Mutational analysis of a nanobody designed against a Streptomyces subtilisin inhibitor-like protein

The target, a subtilisin inhibitor-like protein from Streptomyces, had the sequence: MNRLTRTAALAAALMATCLLAPGTTAHAASGDWLSLTVTRPGTTGGGTRAALLLCDPPQGHPKAAEACAELSAADGDFSRLGDSATLCPLIYAPVRASAHGRWNGRRIDHERTYGNACELRAATGDVFALEG

The starting binder, a nanobody (VHH), had the sequence: QVQLQESGGGSVQAGGSLRLSCVASGSTSKIALMDWYRQAPGKQRELVAGIIQNGGTNYGDFVKGRFTISRDNAKNTVYLQMDSLKPEDTAVYYCAAWVRIEPGLMEEYWGHGTQVTVSS

Computed backbone of the complex, before any changes:
Amino acid sequence: MNRLTRTAALAAALMATCLLAPGTTAHAASGDWLSLTVTRPGTTGGGTRAALLLCDPPQGHPKAAEACAELSAADGDFSRLGDSATLCPLIYAPVRASAHGRWNGRRIDHERTYGNACELRAATGDVFALEG
Amino acid sequence: QVQLQESGGGSVQAGGSLRLSCVASGSTSKIALMDWYRQAPGKQRELVAGIIQNGGTNYGDFVKGRFTISRDNAKNTVYLQMDSLKPEDTAVYYCAAWVRIEPGLMEEYWGHGTQVTVSS
Repeated sequence: MNRLTRTAALAAALMATCLLAPGTTAHAASGDWLSLTVTRPGTTGGGTRAALLLCDPPQGHPKAAEACAELSAADGDFSRLGDSATLCPLIYAPVRASAHGRWNGRRIDHERTYGNACELRAATGDVFALEG
Repeated sequence: QVQLQESGGGSVQAGGSLRLSCVASGSTSKIALMDWYRQAPGKQRELVAGIIQNGGTNYGDFVKGRFTISRDNAKNTVYLQMDSLKPEDTAVYYCAAWVRIEPGLMEEYWGHGTQVTVSS
């Protein structure tokens, strides 16, 4: 009598190395970047200087290595940049400095107007030194 | 030179969604950063979102996860998906492109803006 000899033993077991890699330590994080601008109010276009600063490696800035080192020492805190001992003339020639991007996983959205370029340099060191 | 064309603006009820597009044309290979800014009447322009060439993104604090910037490099297009819209999101939205120039500086280019109006 029958017979249910249904032994389907075909070893087509070339499965699947569909390795769903779990959250690996390797990641394509965008890393740190800062879009930096310096603008003189009352001018359009021609009064703005801008850079995209990257730090791994330092690039995209006229003083990239210095700016990256100063930001690293301040841990991305713009209030800790610069040297408060610098003396500046009391000349009103305002400049607006802005930064946006990412630093150590934090969002950066910073903007401040300084009374003149000397005060900007004193407050921020090389970070906004976008000469040109 | 780079030219920018925004589209996708319009009127929507609060809680609705819009998707803005910005198409870049011209010398686009050196675009390092594309941003969305907005300006409401009587207010200063403010950052909405930005995206760099490697895909890194940033958002203004007011966005609070409601908007998403993305890009299609094949089309030289940046998108702003805006969800959960509120009346205070009513503004002109501007696309900006930041183009690398040697040595390590950028030039800015701006679109003409697209109006977004959110009614309560």

The site lay across several target strands and their adjoining loops. Binder Leu33, Ile52 and Asn58 surrounded target Trp33, and framework Leu47 rested against target His100. In CDR3, Trp98 contacted target Ala50, while Met106 formed a backbone-to-backbone hydrogen bond with that alanine and lay along target Ala50, Ala51 and Leu52.

All structures and binding changes described here were computed predictions, not experimental observations. Residues are numbered sequentially along each chain rather than by an antibody scheme. Each round mutated the best binder so far, termed the working design.

Round 1 tested Ile52Leu + Glu107Asp. Ile52 in CDR2 had packed against target Trp33 and Leu52, whereas Glu107 in CDR3 had no stable contact. The result was a large predicted loss. No reliable binding pose emerged, so the effect of altered branching could not be separated from that of the shorter acid.

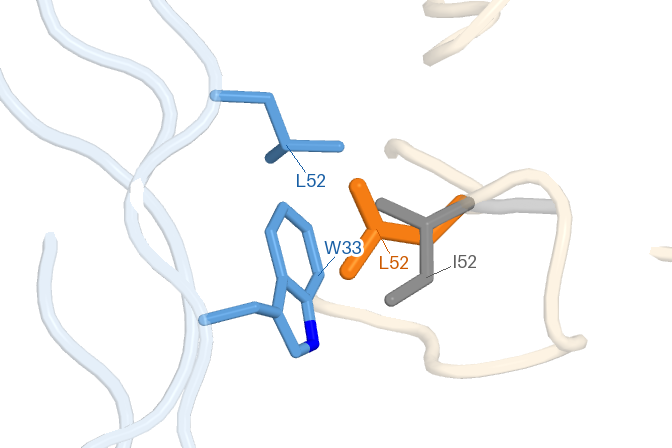
Ile52Leu overlaid on the earlier pose, with the old side chain gray, the new one orange and target Trp33 and Leu52 blue. These views use one predicted model apiece and draw its polar contacts as dashes; the discussion ignores those that don't recur across predictions.

Round 2 introduced Asn54Asp + Pro103Tyr + Gly104Tyr. Asn54 in CDR2 had grazed target Ser30; in CDR3, Pro103 had brushed target Pro62, and Gly104 target Ala51 and the Gly60–Pro62 loop. A large predicted loss followed, and the binder could not be placed confidently. Replacing both proline and glycine with bulky rings may have disrupted the shape of CDR3.

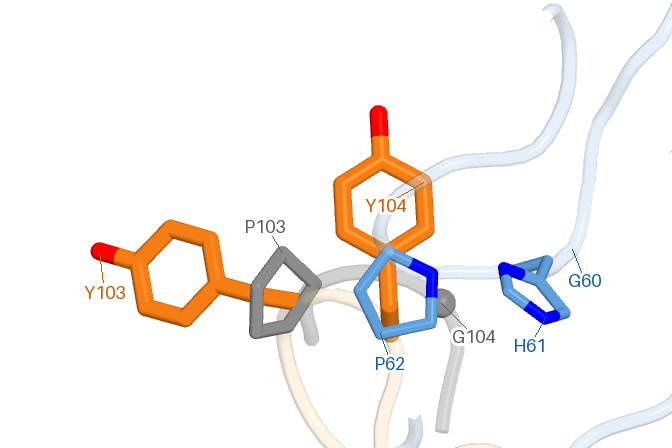
Pro103Tyr + Gly104Tyr overlaid on the earlier pose beside target Gly60, His61 and Pro62.

In round 3, Gly50Asn + Glu108Val changed a CDR2 glycine lightly touching target Trp33 and a CDR3 glutamate with no steady partner. The pair gave a predicted loss. Binder Asn50 packed against target Trp33 and hydrogen-bonded to target Ser35, binder Trp98 reached target Ser35 and Leu36, and binder Asp61 formed a salt bridge with target Arg107. However, binder Asn58 lost its hydrogen bond to the target Gly101 backbone, suggesting that accommodating the larger residue carried a cost.

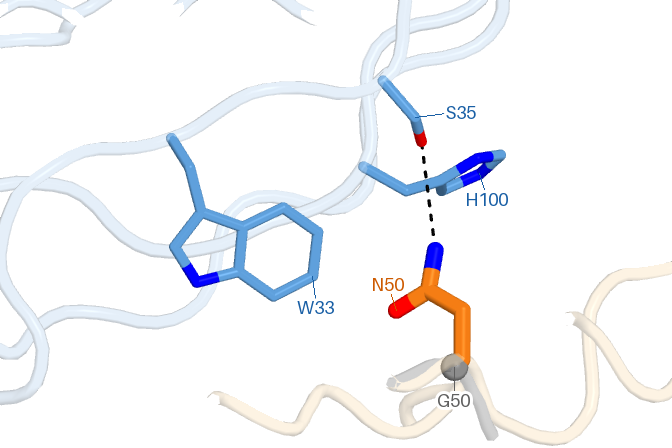
Gly50Asn with target Trp33, Ser35 and His100.

Round 4 combined Ala32Met + Glu108Asn. Ala32 in CDR1 had marginal contact with target Leu52, and Glu108 remained unengaged. This produced a predicted loss. Methionine still only grazed the leucine and asparagine found no partner, so the contacts offered no explanation.

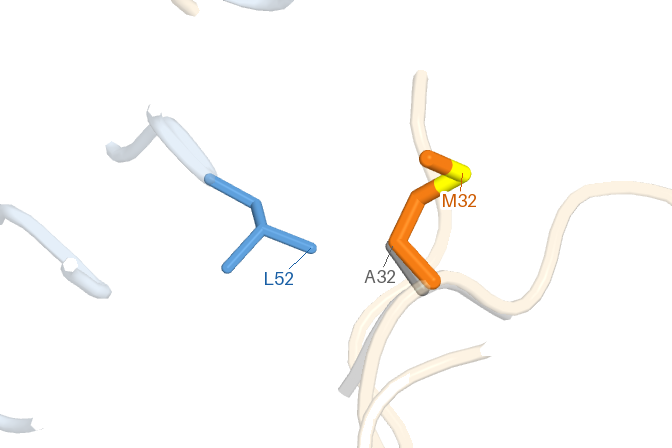
Ala32Met beside target Leu52.

Round 5 applied Leu33Trp + Ile52Val + Glu108Ser, altering two residues packed against target Trp33 along with the unengaged glutamate. The predicted loss was large, with no dependable pose. Enlarging one hydrophobic side chain while shrinking its neighbour may have spoiled the fit around the target tryptophan.

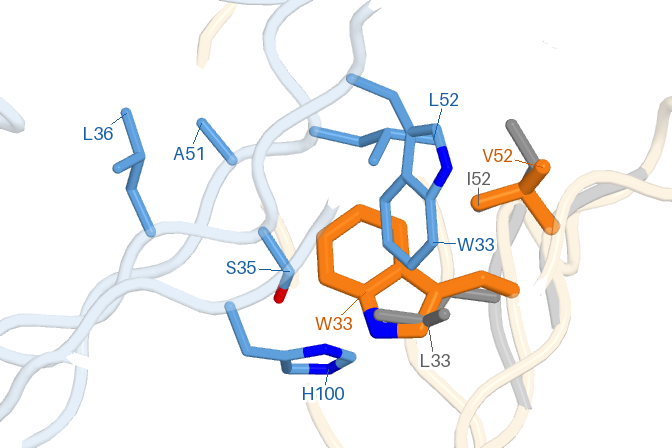
Leu33Trp + Ile52Val overlaid on the earlier pose with target Trp33, Ser35, Leu36, Ala51, Leu52 and His100.

Round 6 examined Asp35Arg + Thr57Val. Asp35 in CDR1 had lightly touched target His100, and Thr57 in CDR2 target Trp33 and Arg102. The variant suffered a large predicted loss, and its placement was uncertain. Exchanging a short acid for a long cation was a plausible cause, though it was not tested alone.

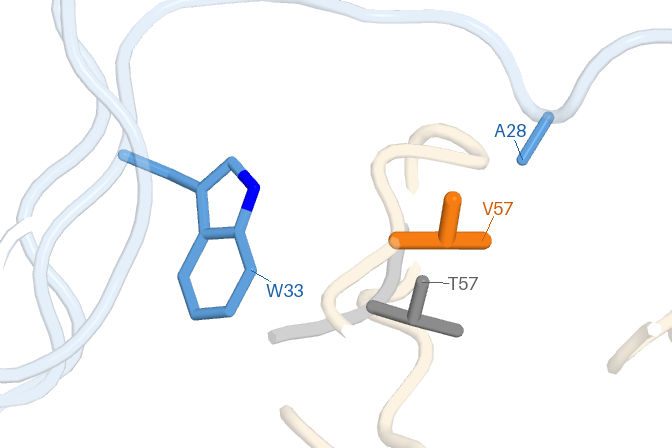
Thr57Val with target Ala28 and Trp33.

Round 7 made Gly56Leu + Leu105Ser + Met106Phe. Gly56 in CDR2 had skimmed target Ser30 and Trp33, Leu105 had skimmed target Ala50, and Met106 had run along the target Ala50–Leu52 strand. A large predicted loss resulted, without a credible pose. A rigid ring may have fitted that strand less well than flexible methionine, although either accompanying mutation could have contributed.

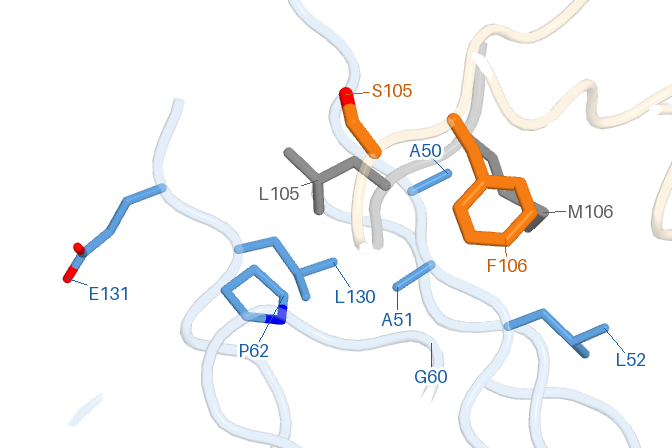
Leu105Ser + Met106Phe overlaid on the earlier pose near target Ala50, Ala51, Leu52 and Pro62.

Round 8 tested Ile101Val + Gly104Asn in CDR3. Ile101 had no persistent contact, and Gly104 had only brushed target Ala51 and the Gly60–Pro62 loop. The pair yielded a predicted gain and entered the working design. Asn104 packed against all three loop residues and hydrogen-bonded to the target His61 backbone. Because Val101 remained unengaged, the amide's pairing with that backbone was the likelier source of the gain.

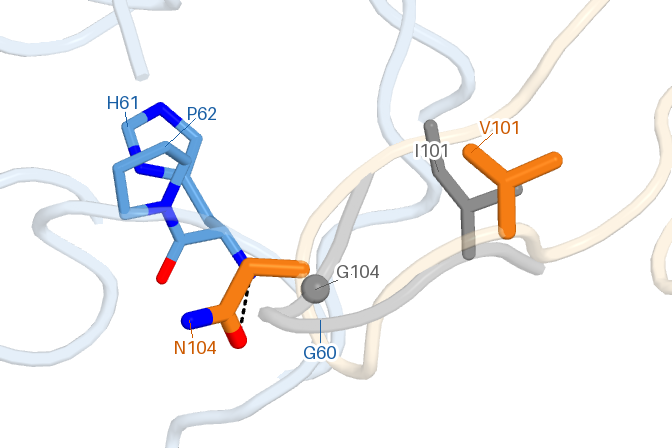
Ile101Val + Gly104Asn with target Gly60, His61 and Pro62.

Round 9 introduced Arg100Tyr + Leu105Phe in CDR3, where Arg100 grazed target Leu52 and Leu105 now rested on target Pro62. The outcome was a large predicted loss. Tyr100 hydrogen-bonded to the backbone of target Leu52 and Gly60, while Phe105 lay against target Arg49 instead of the proline. The new bonds apparently did not compensate for the altered packing or the removed charge.

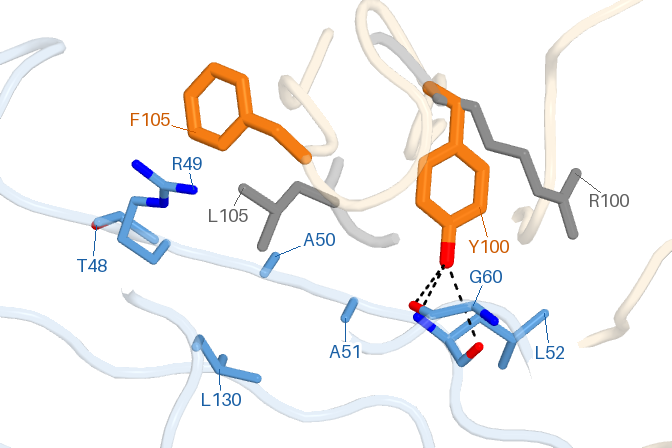
Arg100Tyr + Leu105Phe with target residues including Arg49, Leu52 and Gly60.

In round 10, Gly56Ser + Asn104Tyr replaced the glycine bordering target Trp33 and the asparagine bonded to target His61. A predicted loss ensued, despite a hydrogen bond from Ser56 to the tryptophan. Tyr104 still covered the target loop but lacked the backbone bond, and binder Leu105 no longer packed against target Pro62. This suggested that a compact amide suited the loop better than a large ring.

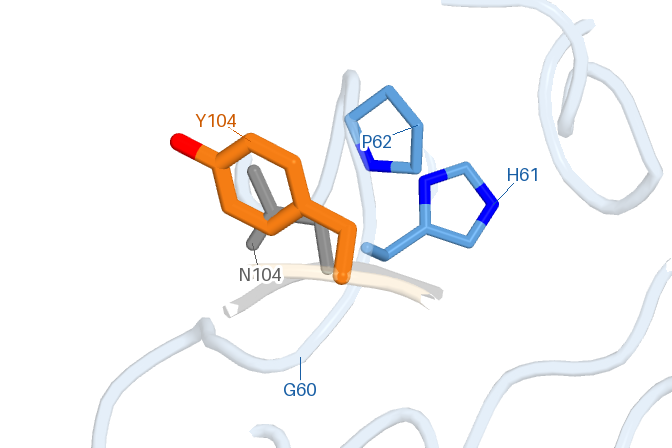
Asn104Tyr beside target Gly60, His61 and Pro62.

Round 11 paired Ile52Leu + Gly56Asp. Ile52 had contacted target Trp33 and Leu52, with Gly56 at the tryptophan's edge. The variant showed a large predicted loss. The new leucine packed against target Gly31 and Trp33 but not target Leu52, and Asp56 merely grazed target Gly31. Binder Leu33 lost packing with target His100, and binder Asp35 and Asn58 lost hydrogen bonds to it, suggesting a shifted pose.

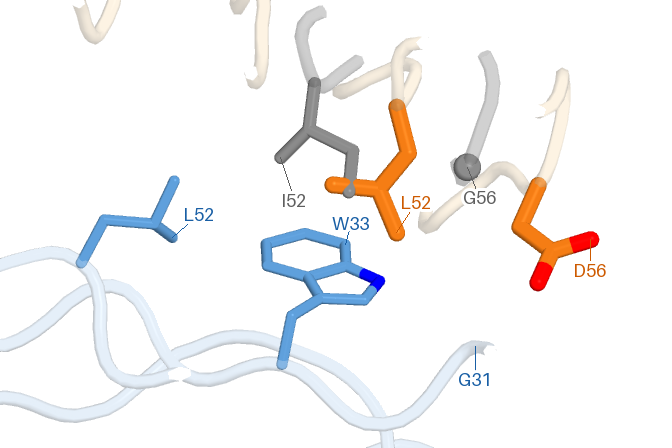
Ile52Leu + Gly56Asp with target Gly31, Trp33 and Leu52.

Round 12 applied Arg100Trp + Leu105Val to the arginine near target Leu52 and the leucine on target Pro62. There was a large predicted loss, and no trustworthy complex was obtained. Added bulk at position 100 or shorter reach at 105 may have unsettled CDR3.

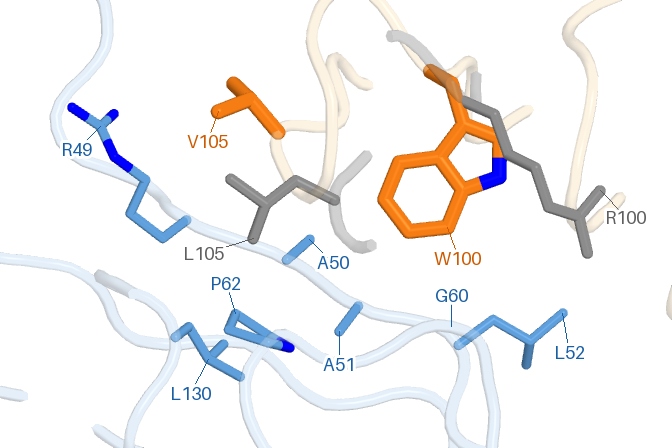
Arg100Trp + Leu105Val with target residues including Arg49, Leu52 and Pro62.

Round 13 tested Gly56Asp + Glu108Ile, at positions then in slight contact with target Trp33 and Thr48, respectively. This brought a predicted gain, and both mutations were retained. Ile108 packed against target Ala50, whereas Asp56 only skirted target Ser30, Gly31 and Trp33. Binder Gln44 hydrogen-bonded to target Arg96 and binder Trp98 reached target Ser35, although binder Asp61 approached the like-charged target Asp109.

Hydrophobic cover of target Ala50 plausibly helped; the smaller valine in round 3 had scarcely reached it. The three target His100 contacts lost in round 11 also disappeared here, so their absence alone was unlikely to explain that earlier result.

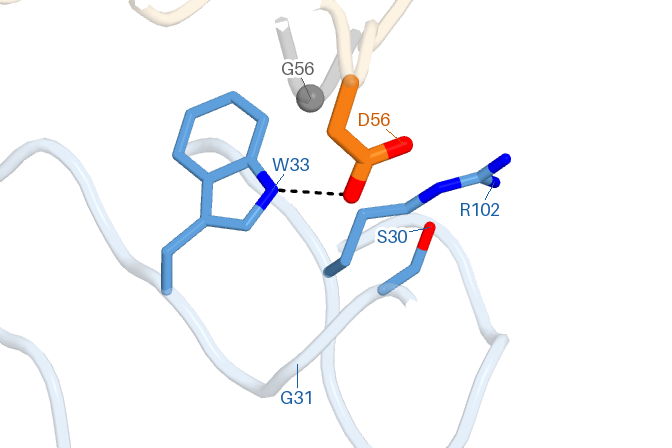
Gly56Asp with target Ser30, Gly31, Trp33 and Arg102.

Round 14 combined Leu33Phe + Leu105Val. Leu33 in CDR1 had packed against target Trp33, while Leu105 now only brushed target Arg49 and Ala50. The predicted loss was large and the pose unresolved. As in rounds 5 and 12, an aromatic residue at 33 or a shortened side chain at 105 may have fitted poorly.

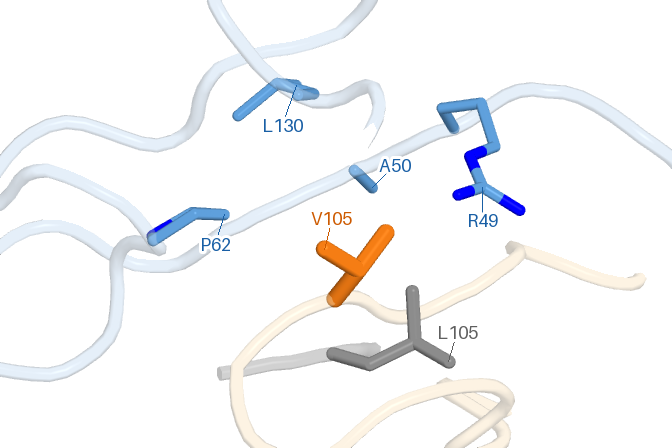
Leu105Val with target Arg49, Ala50, Pro62 and Leu130.

In round 15, Leu33Ser + Ile108Leu changed residues lying against target Trp33 and Ala50, respectively. They incurred a large predicted loss, with no well-defined pose. Small, polar serine probably withdrew hydrophobic support from the tryptophan, though the changed branching at 108 could also have mattered.

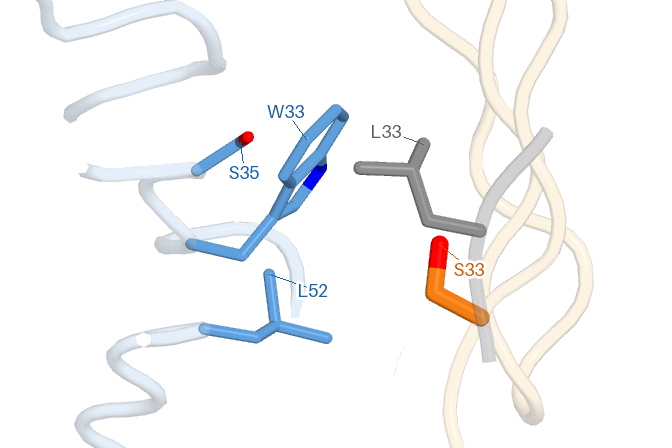
Leu33Ser with target Trp33, Ser35 and Leu52.

Round 16 introduced Ala32Gly + Ile52Leu + Glu102Asn. Ala32 had grazed target Leu52, Ile52 now packed only against target Trp33, and Glu102 in CDR3 lacked a stable contact. The combination gave a predicted gain and became the working design. Binder Leu52 engaged both target Trp33 and target Leu52, while Gly32 and Asn102 added no contacts. Binder Leu105 returned to target Pro62, although Asn104 lost its bond to the target His61 backbone.

Ile52Leu had accompanied large predicted losses in rounds 1 and 11, the latter also with Asp56, so its effect appeared to depend on context. Glycine at 32 may have given it room, but no variant isolated this.

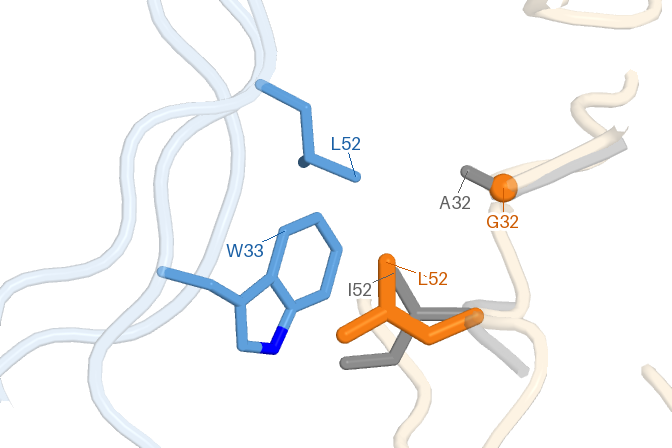
Ala32Gly + Ile52Leu beside target Trp33 and Leu52.

The best design overall came from round 16 and carried Ala32Gly + Ile52Leu + Gly56Asp + Ile101Val + Glu102Asn + Gly104Asn + Glu108Ile. It had a confidently modelled interface and a large predicted gain over the start. Its sequence was: QVQLQESGGGSVQAGGSLRLSCVASGSTSKIGLMDWYRQAPGKQRELVAGILQNGDTNYGDFVKGRFTISRDNAKNTVYLQMDSLKPEDTAVYYCAAWVRVNPNLMEIYWGHGTQVTVSS

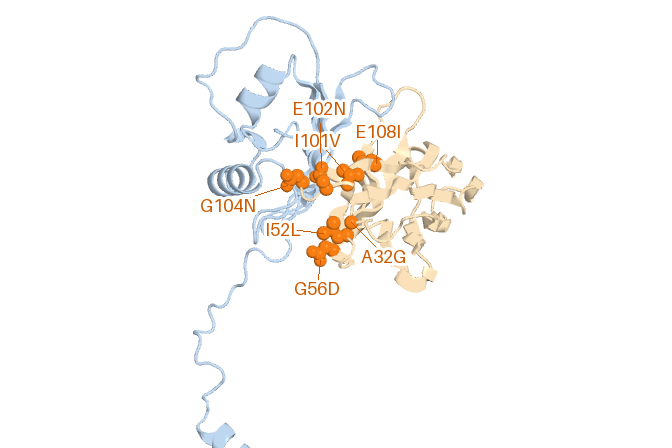
The final complex, with the target pale blue, the binder pale orange and side chains differing from the start shown as orange spheres.

Taken together, the predictions favored aliphatic packing around target Trp33 and Leu52, supplied by leucine at binder position 33 and isoleucine or, in a suitable context, leucine at 52. Binder Asn58 flanked this patch, while framework Leu47 and Gln44 met target His100 and Arg96. Around target Ala50, they favored hydrophobic cover from binder Trp98, Met106 and Ile108, with the Met106 backbone hydrogen bond intact. At target His61 and Pro62, they preferred a compact asparagine at binder position 104 beside leucine at 105.

The predictions disfavored variants that replaced binder Leu33 or Leu105, placed aromatic residues at 100, 103, 104 or 106, or reversed the charge at 35, although each such mutation was tested alongside others. Extra hydrogen bonds did not ensure a predicted gain; side chains whose size and shape preserved the surrounding packing appeared to matter more.